Interviewer: The target is a universal stress protein from Desulfobacterales, or possibly one domain of it. The binder is an 89-residue minibinder.

Target sequence: MFKNILVPIDITKESSWTSIFPFAIAQAEKFDSKLNVMTVLDLKFVKMMNLVQADFGINAYKFPKDFRDEYMGKIEKQLEILMNERIPKNIETECFVREGKAYAEILTAAKELKADLIIIKASHQSAIKEYVLGGNSSQVMRYAKCPVLIVRNA

Starting binder: PEEETEEEREKRKKREKLRKIKEILLDIFDELMEFAEYVVKLLKDVKKKGAPESVFEIAKAIFQILAEIMYIIFRLIMEVDDEMEKLEQ

In silico complex, binder last:
Amino acid sequence: MFKNILVPIDITKESSWTSIFPFAIAQAEKFDSKLNVMTVLDLKFVKMMNLVQADFGINAYKFPKDFRDEYMGKIEKQLEILMNERIPKNIETECFVREGKAYAEILTAAKELKADLIIIKASHQSAIKEYVLGGNSSQVMRYAKCPVLIVRNA
Amino acid sequence: PEEETEEEREKRKKREKLRKIKEILLDIFDELMEFAEYVVKLLKDVKKKGAPESVFEIAKAIFQILAEIMYIIFRLIMEVDDEMEKLEQ
Repeated sequence: MFKNILVPIDITKESSWTSIFPFAIAQAEKFDSKLNVMTVLDLKFVKMMNLVQADFGINAYKFPKDFRDEYMGKIEKQLEILMNERIPKNIETECFVREGKAYAEILTAAKELKADLIIIKASHQSAIKEYVLGGNSSQVMRYAKCPVLIVRNA
Repeated sequence: PEEETEEEREKRKKREKLRKIKEILLDIFDELMEFAEYVVKLLKDVKKKGAPESVFEIAKAIFQILAEIMYIIFRLIMEVDDEMEKLEQ
């Protein structure tokens, strides 16, 4: 049944994981599932600084060469802490961090993990950011090869 | 789930407060990021069209100020993360 569940969350938004985790836990308890919790980072600020330096010679700041890996490691640690706090120990869990376009990384991870369910929160809460960023849940729903459970606001 | 001691509960409450502070800082950072993207677009347009050097220098100065503020906010976010990690020790 649903044995291998992918649970993308936005670690930076409390509403993302407070709305999703109860549903993910309920499914995992019912079906004895593994939860794969992921978050996707977009490092726009670093990319923009590099672009501005390269294109205009404007040297505002240089990030260390290993900054990307260091930052992703910090976010993975924060994700581990959150899961230890909020997901019962009897549920098999794994977490990881990806960098890139959220819906694309979610779909890639689902394929790699052979996920048989994706649990994802509906659209970003900000109406302006939702319109500008598009709907990650709608893109995942459109292209996923497995069932998608979409959690809406409570 | 195990019963939570008073010390563990106080640590969890502090982590929750720090996460809320981080969310606010990230919201501010995102707004500044949108403005910075606009200034980068302006820099590209001004350079491409050969506008007066004074216009380019003004846009450059605005970007440098934004980048400084954004870097400071990013450092604060990292400090909040470090504080949350200390609570696990």

What is the site like?

Designer: It is mostly helical. Two binder helices cover a hydrophobic patch around target Phe45, Met48, Met49, Val52 and Phe56, and reach a more polar stretch around target Lys74 and Gln78. All structures and outcomes here, however plausible, are computed rather than measured.

Interviewer: How would the binder substitution Glu16Arg change engagement with the target?

Designer: Predicted engagement stays about the same. Binder Glu16 forms a salt bridge with target Arg86, while arginine finds no steady partner, so that bridge seems dispensable. The starting design remains the incumbent, our best so far.

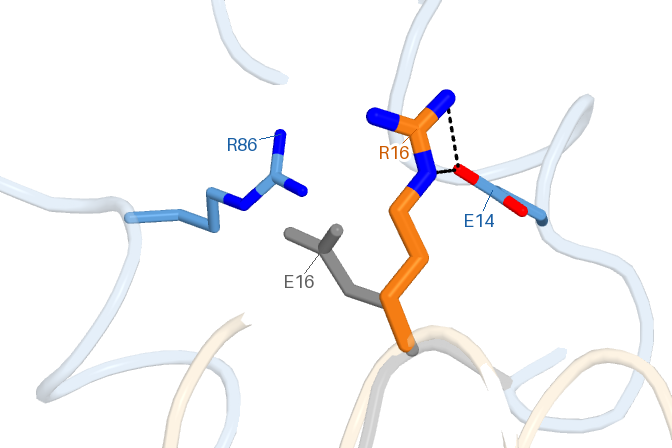
Glu16Arg near target Glu14 and Arg86, with the old side chain gray, the new one orange and target residues blue. Here and below, any dashes link polar atoms that lie close in one sampled model; the discussion ignores those that don't recur across predictions.

Interviewer: After Lys44Phe, Met70Phe and Glu88Asp, does the binder bind more or less avidly?

Designer: Less avidly, the predictions say, so the incumbent stays. The new ring at 44 adds target Leu51 and Asp55 to its Phe56 contact, while positions 70 and 88 keep their partners. Binder Met84 loses target Gln78, but the contacts don't single out a culprit.

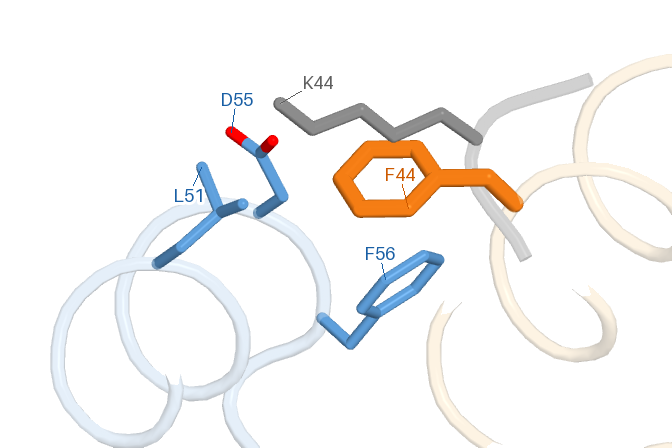
Lys44Phe with target Leu51, Asp55 and Phe56.

Interviewer: Any binding benefit from Glu23Arg with Leu43Ile?

Designer: None. The pair is a large predicted liability. In the incumbent, binder Glu23 lies against target Lys13 and hydrogen-bonds to the Glu14 backbone, and binder Leu43 touches target Phe56. The candidate has no reliable modelled placement, so I can't trace the damage.

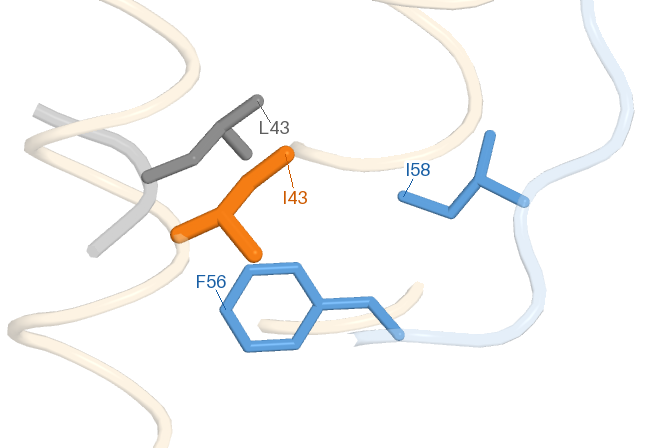
Leu43Ile with target Phe56 and Ile58.

Interviewer: Does Lys22Glu leave binding unchanged?

Designer: No, predicted binding goes down. Binder Lys22 only grazes target Ile75 and Gln78, and glutamate makes no lasting contact. The charge reversal may matter, but such faint contacts explain little.

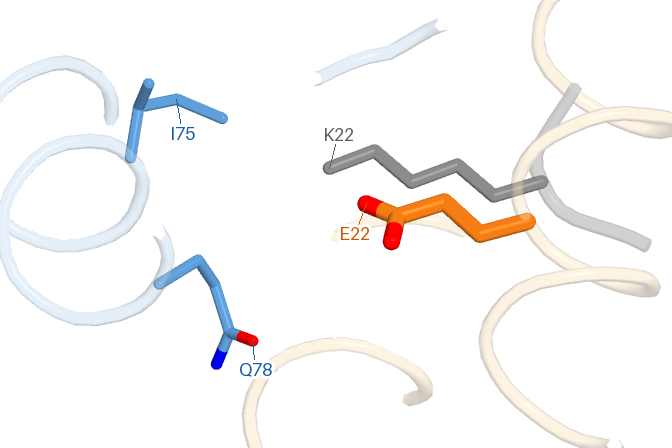
Lys22Glu near target Ile75 and Gln78.

Interviewer: Would you keep or drop the candidate with Tyr71Gly and Glu85Ile?

Designer: Keep it; predicted binding improves, and it becomes the incumbent. Binder Tyr71 rests on target Tyr61 and Phe63, whereas glycine merely brushes target Phe45 and Tyr61. Binder Phe63 and Ala67 now reach target Ala60, perhaps because removing the ring lets that loop settle. Isoleucine at 85 keeps the contact with target Lys77, and could suit its hydrocarbon stem. Neither substitution can claim the gain alone.

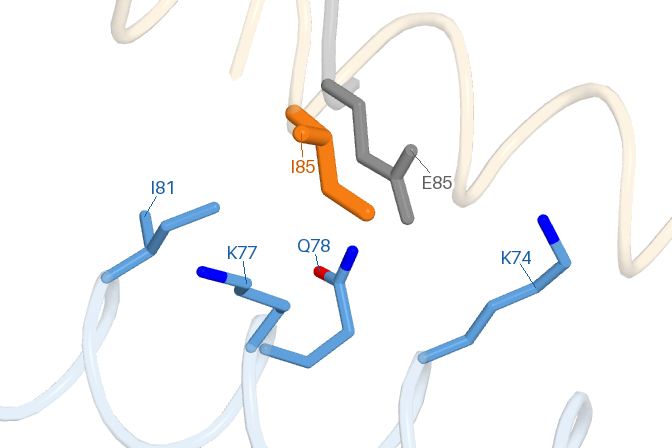
Glu85Ile with target Lys74, Lys77, Gln78 and Ile81.

Interviewer: Is the combination of Glu23Asp, Lys47Glu and Phe56His an upgrade over the incumbent?

Designer: No, it's a steep predicted downgrade. Position 47 loses its hydrogen bond to the backbone of target Asp55, and binder residue 56 loses its packing against the target's own Phe56. Aspartate at 23 still leaves a negative charge near target Glu14. I suspect the weakened hold around target Phe56, though the effects can't be separated.

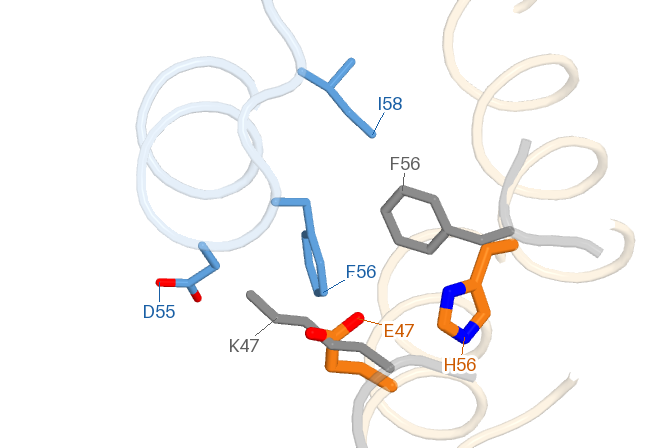
Lys47Glu and Phe56His with target Asp55, Phe56 and Ile58.

Interviewer: How would Asp81Tyr change engagement?

Designer: It strengthens predicted engagement, giving a new incumbent. Binder Asp81 already touches target Lys74 and Gln78. Tyrosine keeps both and adds target Ile75, while binder Met78 gains target Tyr71. The ring probably covers nonpolar surface that aspartate cannot reach. The gain comes even though binder Arg15 loses its salt bridge to target Glu85.

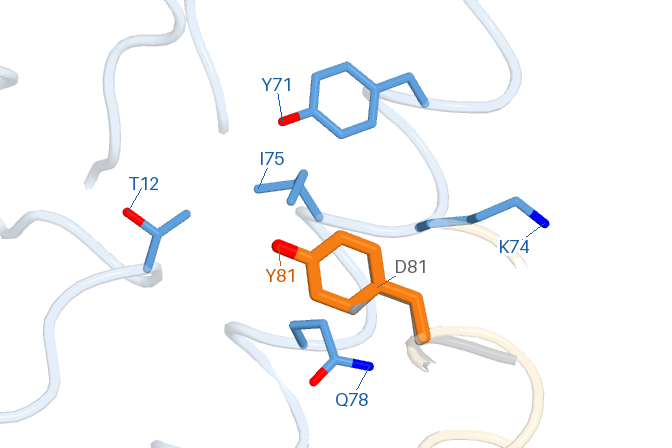
Asp81Tyr with target Thr12, Tyr71, Lys74, Ile75 and Gln78.

Interviewer: With Glu34Gln and Phe63His, is binding more or less avid?

Designer: Less avid, by prediction, so we drop both. Position 34 has no steady target contact either way. Binder Phe63 nestles among target Met48, Met49, Val52 and Ala60, but histidine reaches only Val52 and Ile58. A smaller, more polar ring in that greasy hollow is the likelier cause.

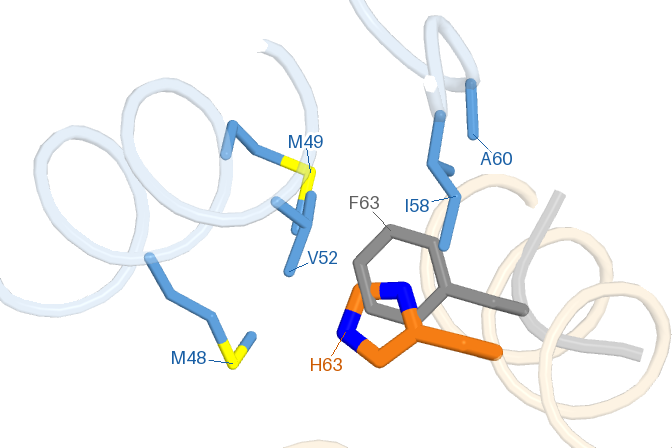
Phe63His with target Met48, Met49, Val52, Ile58 and Ala60.

Interviewer: Does Ala36Tyr bring any benefit?

Designer: No, it's a major predicted liability. Binder Ala36 sits against target Met48. Tyrosine hydrogen-bonds to the backbone of target Met48 and Met49, but binder Met33, Val40 and Lys44 lose target Lys44, Met48 and Phe56, respectively. Its bulk seems to pry the neighboring packing apart.

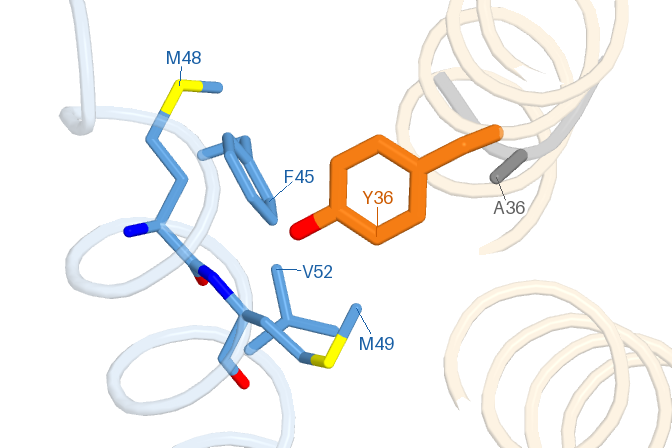
Ala36Tyr with target Phe45, Met48, Met49 and Val52.

Interviewer: Does Ala36Ser leave binding unchanged?

Designer: Yes, essentially unchanged in the predictions, so alanine stays. Serine touches target Met48 just as alanine does. Taken with tyrosine, this suggests size matters more here than a little polarity.

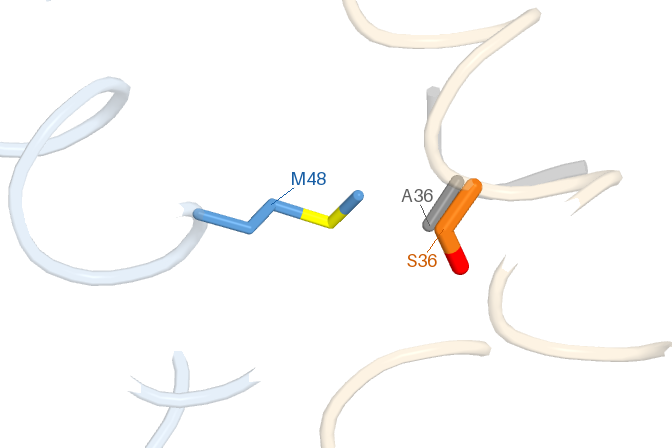
Ala36Ser with target Met48.

Interviewer: Would you keep or drop Ala36Tyr paired with Leu43Ile?

Designer: Drop it; predicted binding suffers badly. Tyrosine presses on target Met48 and Met49, and the same neighboring contacts disappear. Position 43 keeps target Phe56 but loses Ile58. Since tyrosine alone is so costly, this says little about isoleucine.

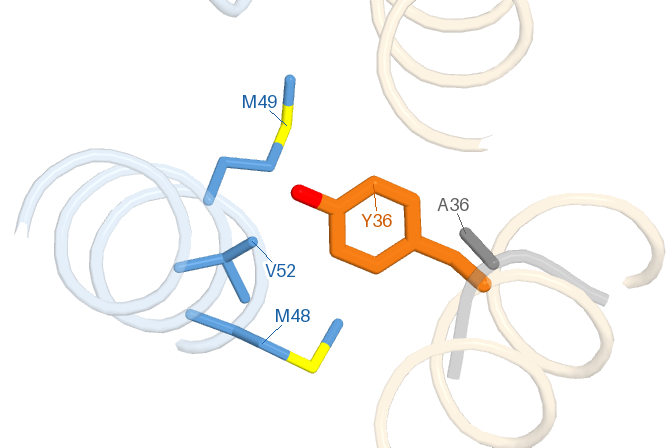
Ala36Tyr with target Met48, Met49 and Val52.

Interviewer: Is Met84Ala an upgrade?

Designer: No, it's a predicted sideways move, and the incumbent stands. Binder Met84 lies against target Gln78, while alanine only skims Gln78 and Ile81. The long side chain apparently contributes little.

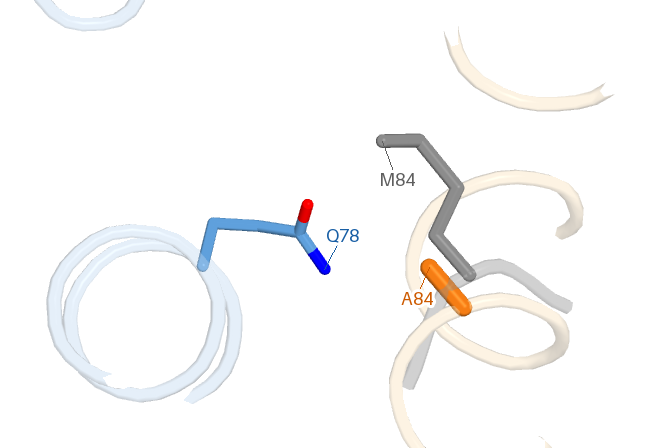
Met84Ala with target Gln78.

Interviewer: What do Ala67Phe and Arg75Trp do to engagement?

Designer: They sharply weaken predicted engagement. Binder Ala67 touches target Met49 and Ala60. Phenylalanine adds Phe45 and Met48, but binder Phe63 loses target Met49 and Ala60, as though the rings compete for space. Position 75 hardly reaches target Tyr61 with either side chain, so suspicion falls on 67.

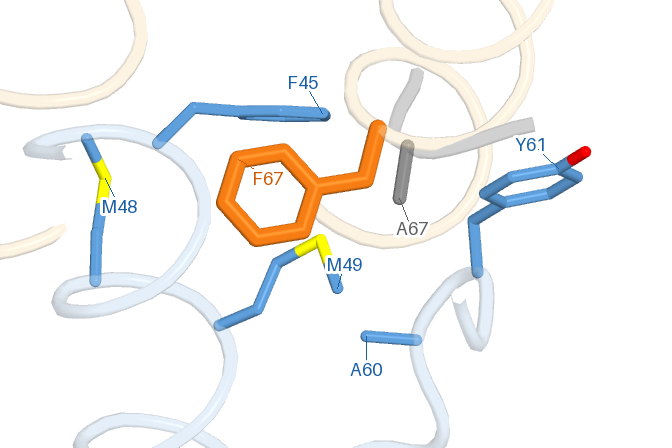
Ala67Phe with target Phe45, Met48, Met49, Ala60 and Tyr61.

Interviewer: After Leu43Ile and Phe63Gln, does it bind more or less avidly?

Designer: Far less avidly, according to the predictions. Of binder Phe63's partners, glutamine keeps only target Val52, and position 43 again loses target Ile58. As with histidine, a polar group probably fills the hollow poorly, though isoleucine may share the blame.

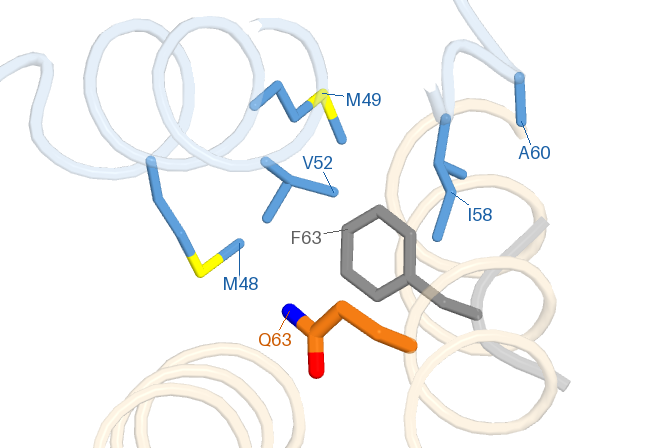
Phe63Gln with target Met48, Met49, Val52, Ile58 and Ala60.

Interviewer: Any benefit from Glu23Gln, Glu68Gln and Met78Phe together?

Designer: Yes, a predicted benefit, and this candidate becomes the incumbent. Glutamine at 23 removes a negative charge beside target Glu14. Position 68 goes from grazing target Ala60 to hydrogen-bonding with its backbone. Phenylalanine at 78 keeps methionine's contacts with target Glu70, Tyr71 and Lys74, and adds target Phe67, an aromatic partner. Each could help, but none is isolated.

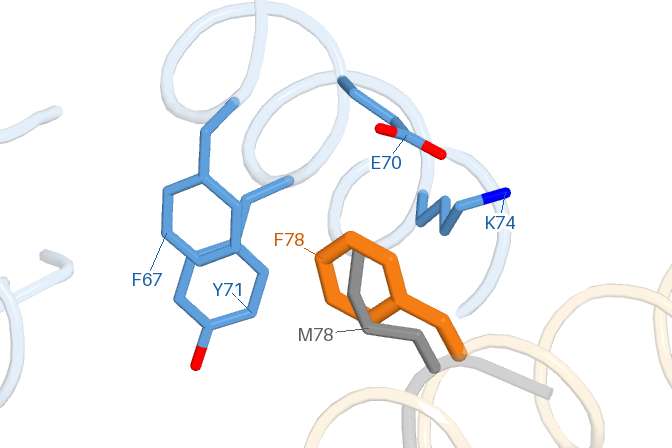
Met78Phe with target Phe67, Glu70, Tyr71 and Lys74.

Interviewer: Does Gln64Lys leave binding as it is?

Designer: Yes, predicted binding holds about level, so glutamine stays. Lysine lies against target Ile58 and Ala60, which glutamine only brushes, but the closer contact brings no evident gain.

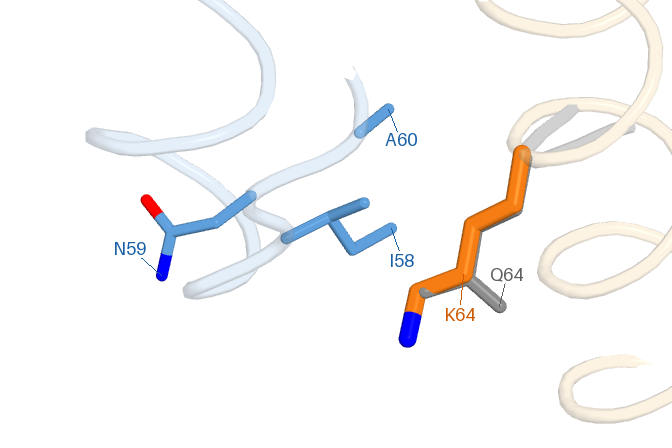
Gln64Lys with target Ile58, Asn59 and Ala60.

Interviewer: Keep or drop Ala67Ile?

Designer: Drop it; predicted binding suffers. Isoleucine adds target Phe45 and Tyr61 to alanine's contacts, but binder Phe63 shifts from target Ala60 to Ile58. The branched side chain seems to crowd its neighbor.

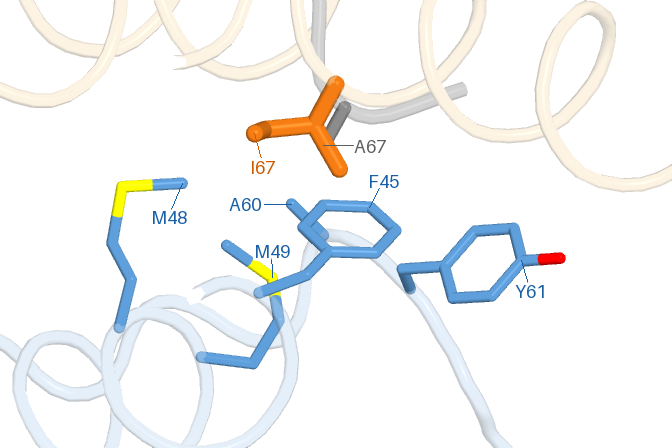
Ala67Ile with target Phe45, Met48, Met49, Ala60 and Tyr61.

Interviewer: Is Ala67Phe by itself an upgrade?

Designer: No, it's a large predicted downgrade. The ring adds target Phe45, Met48 and Val52, yet binder Phe63 loses target Met49 and Ala60, and binder Val40 loses target Val52. So phenylalanine is harmful even without Arg75Trp. The cost grows from isoleucine to phenylalanine, consistent with a tight space.

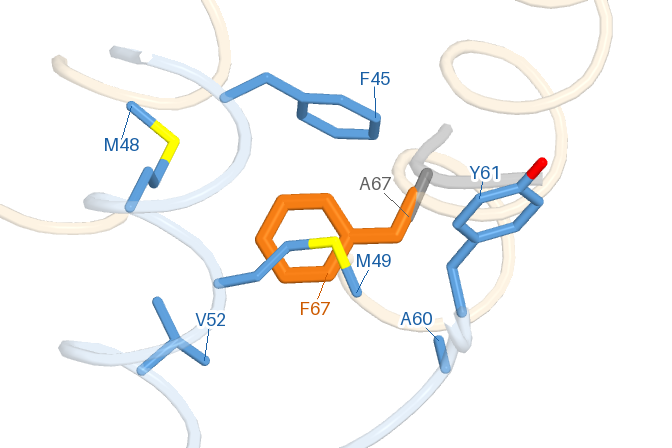
Ala67Phe with target Phe45, Met48, Met49, Val52, Ala60 and Tyr61.

Interviewer: Which design comes out best overall?

Designer: The one carrying Glu23Gln, Glu68Gln, Tyr71Gly, Met78Phe, Asp81Tyr and Glu85Ile. It is predicted to bind far better than the starting design, with a confidently modelled interface.

Final binder: PEEETEEEREKRKKREKLRKIKQILLDIFDELMEFAEYVVKLLKDVKKKGAPESVFEIAKAIFQILAQIMGIIFRLIFEVYDEMIKLEQ

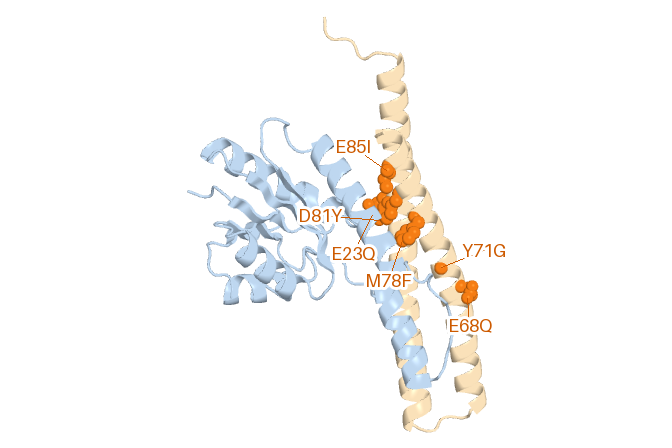
The final complex, with the target pale blue, the binder pale orange and side chains that differ from the start as orange spheres.

Interviewer: What does this target want from a binder?

Designer: The predictions favor a snug hydrophobic core. Binder Phe63 fills the hollow by target Met48, Met49, Val52 and Ala60, supported by binder Phe29, Met33, Val40 and Met70 across the patch. Binder Leu43, Lys44, Lys47 and Phe56 surround target Phe56. Positions 36 and 67 should stay small: alanine or serine at 36, alanine at 67.

Farther along, they favor tyrosine at binder 81, against target Lys74, Ile75 and Gln78. Glycine at 71 with isoleucine at 85 is favored as a pair, and phenylalanine at 78 with glutamines at 23 and 68 as a group. Binder positions 16, 64 and 84 look tolerant.

They argue against bulk at binder 36 or 67, glutamate at 22 and, less directly, polar replacements at 63 or changes around target Phe56. Extra contacts appear to be a poor bargain when they displace the existing core packing.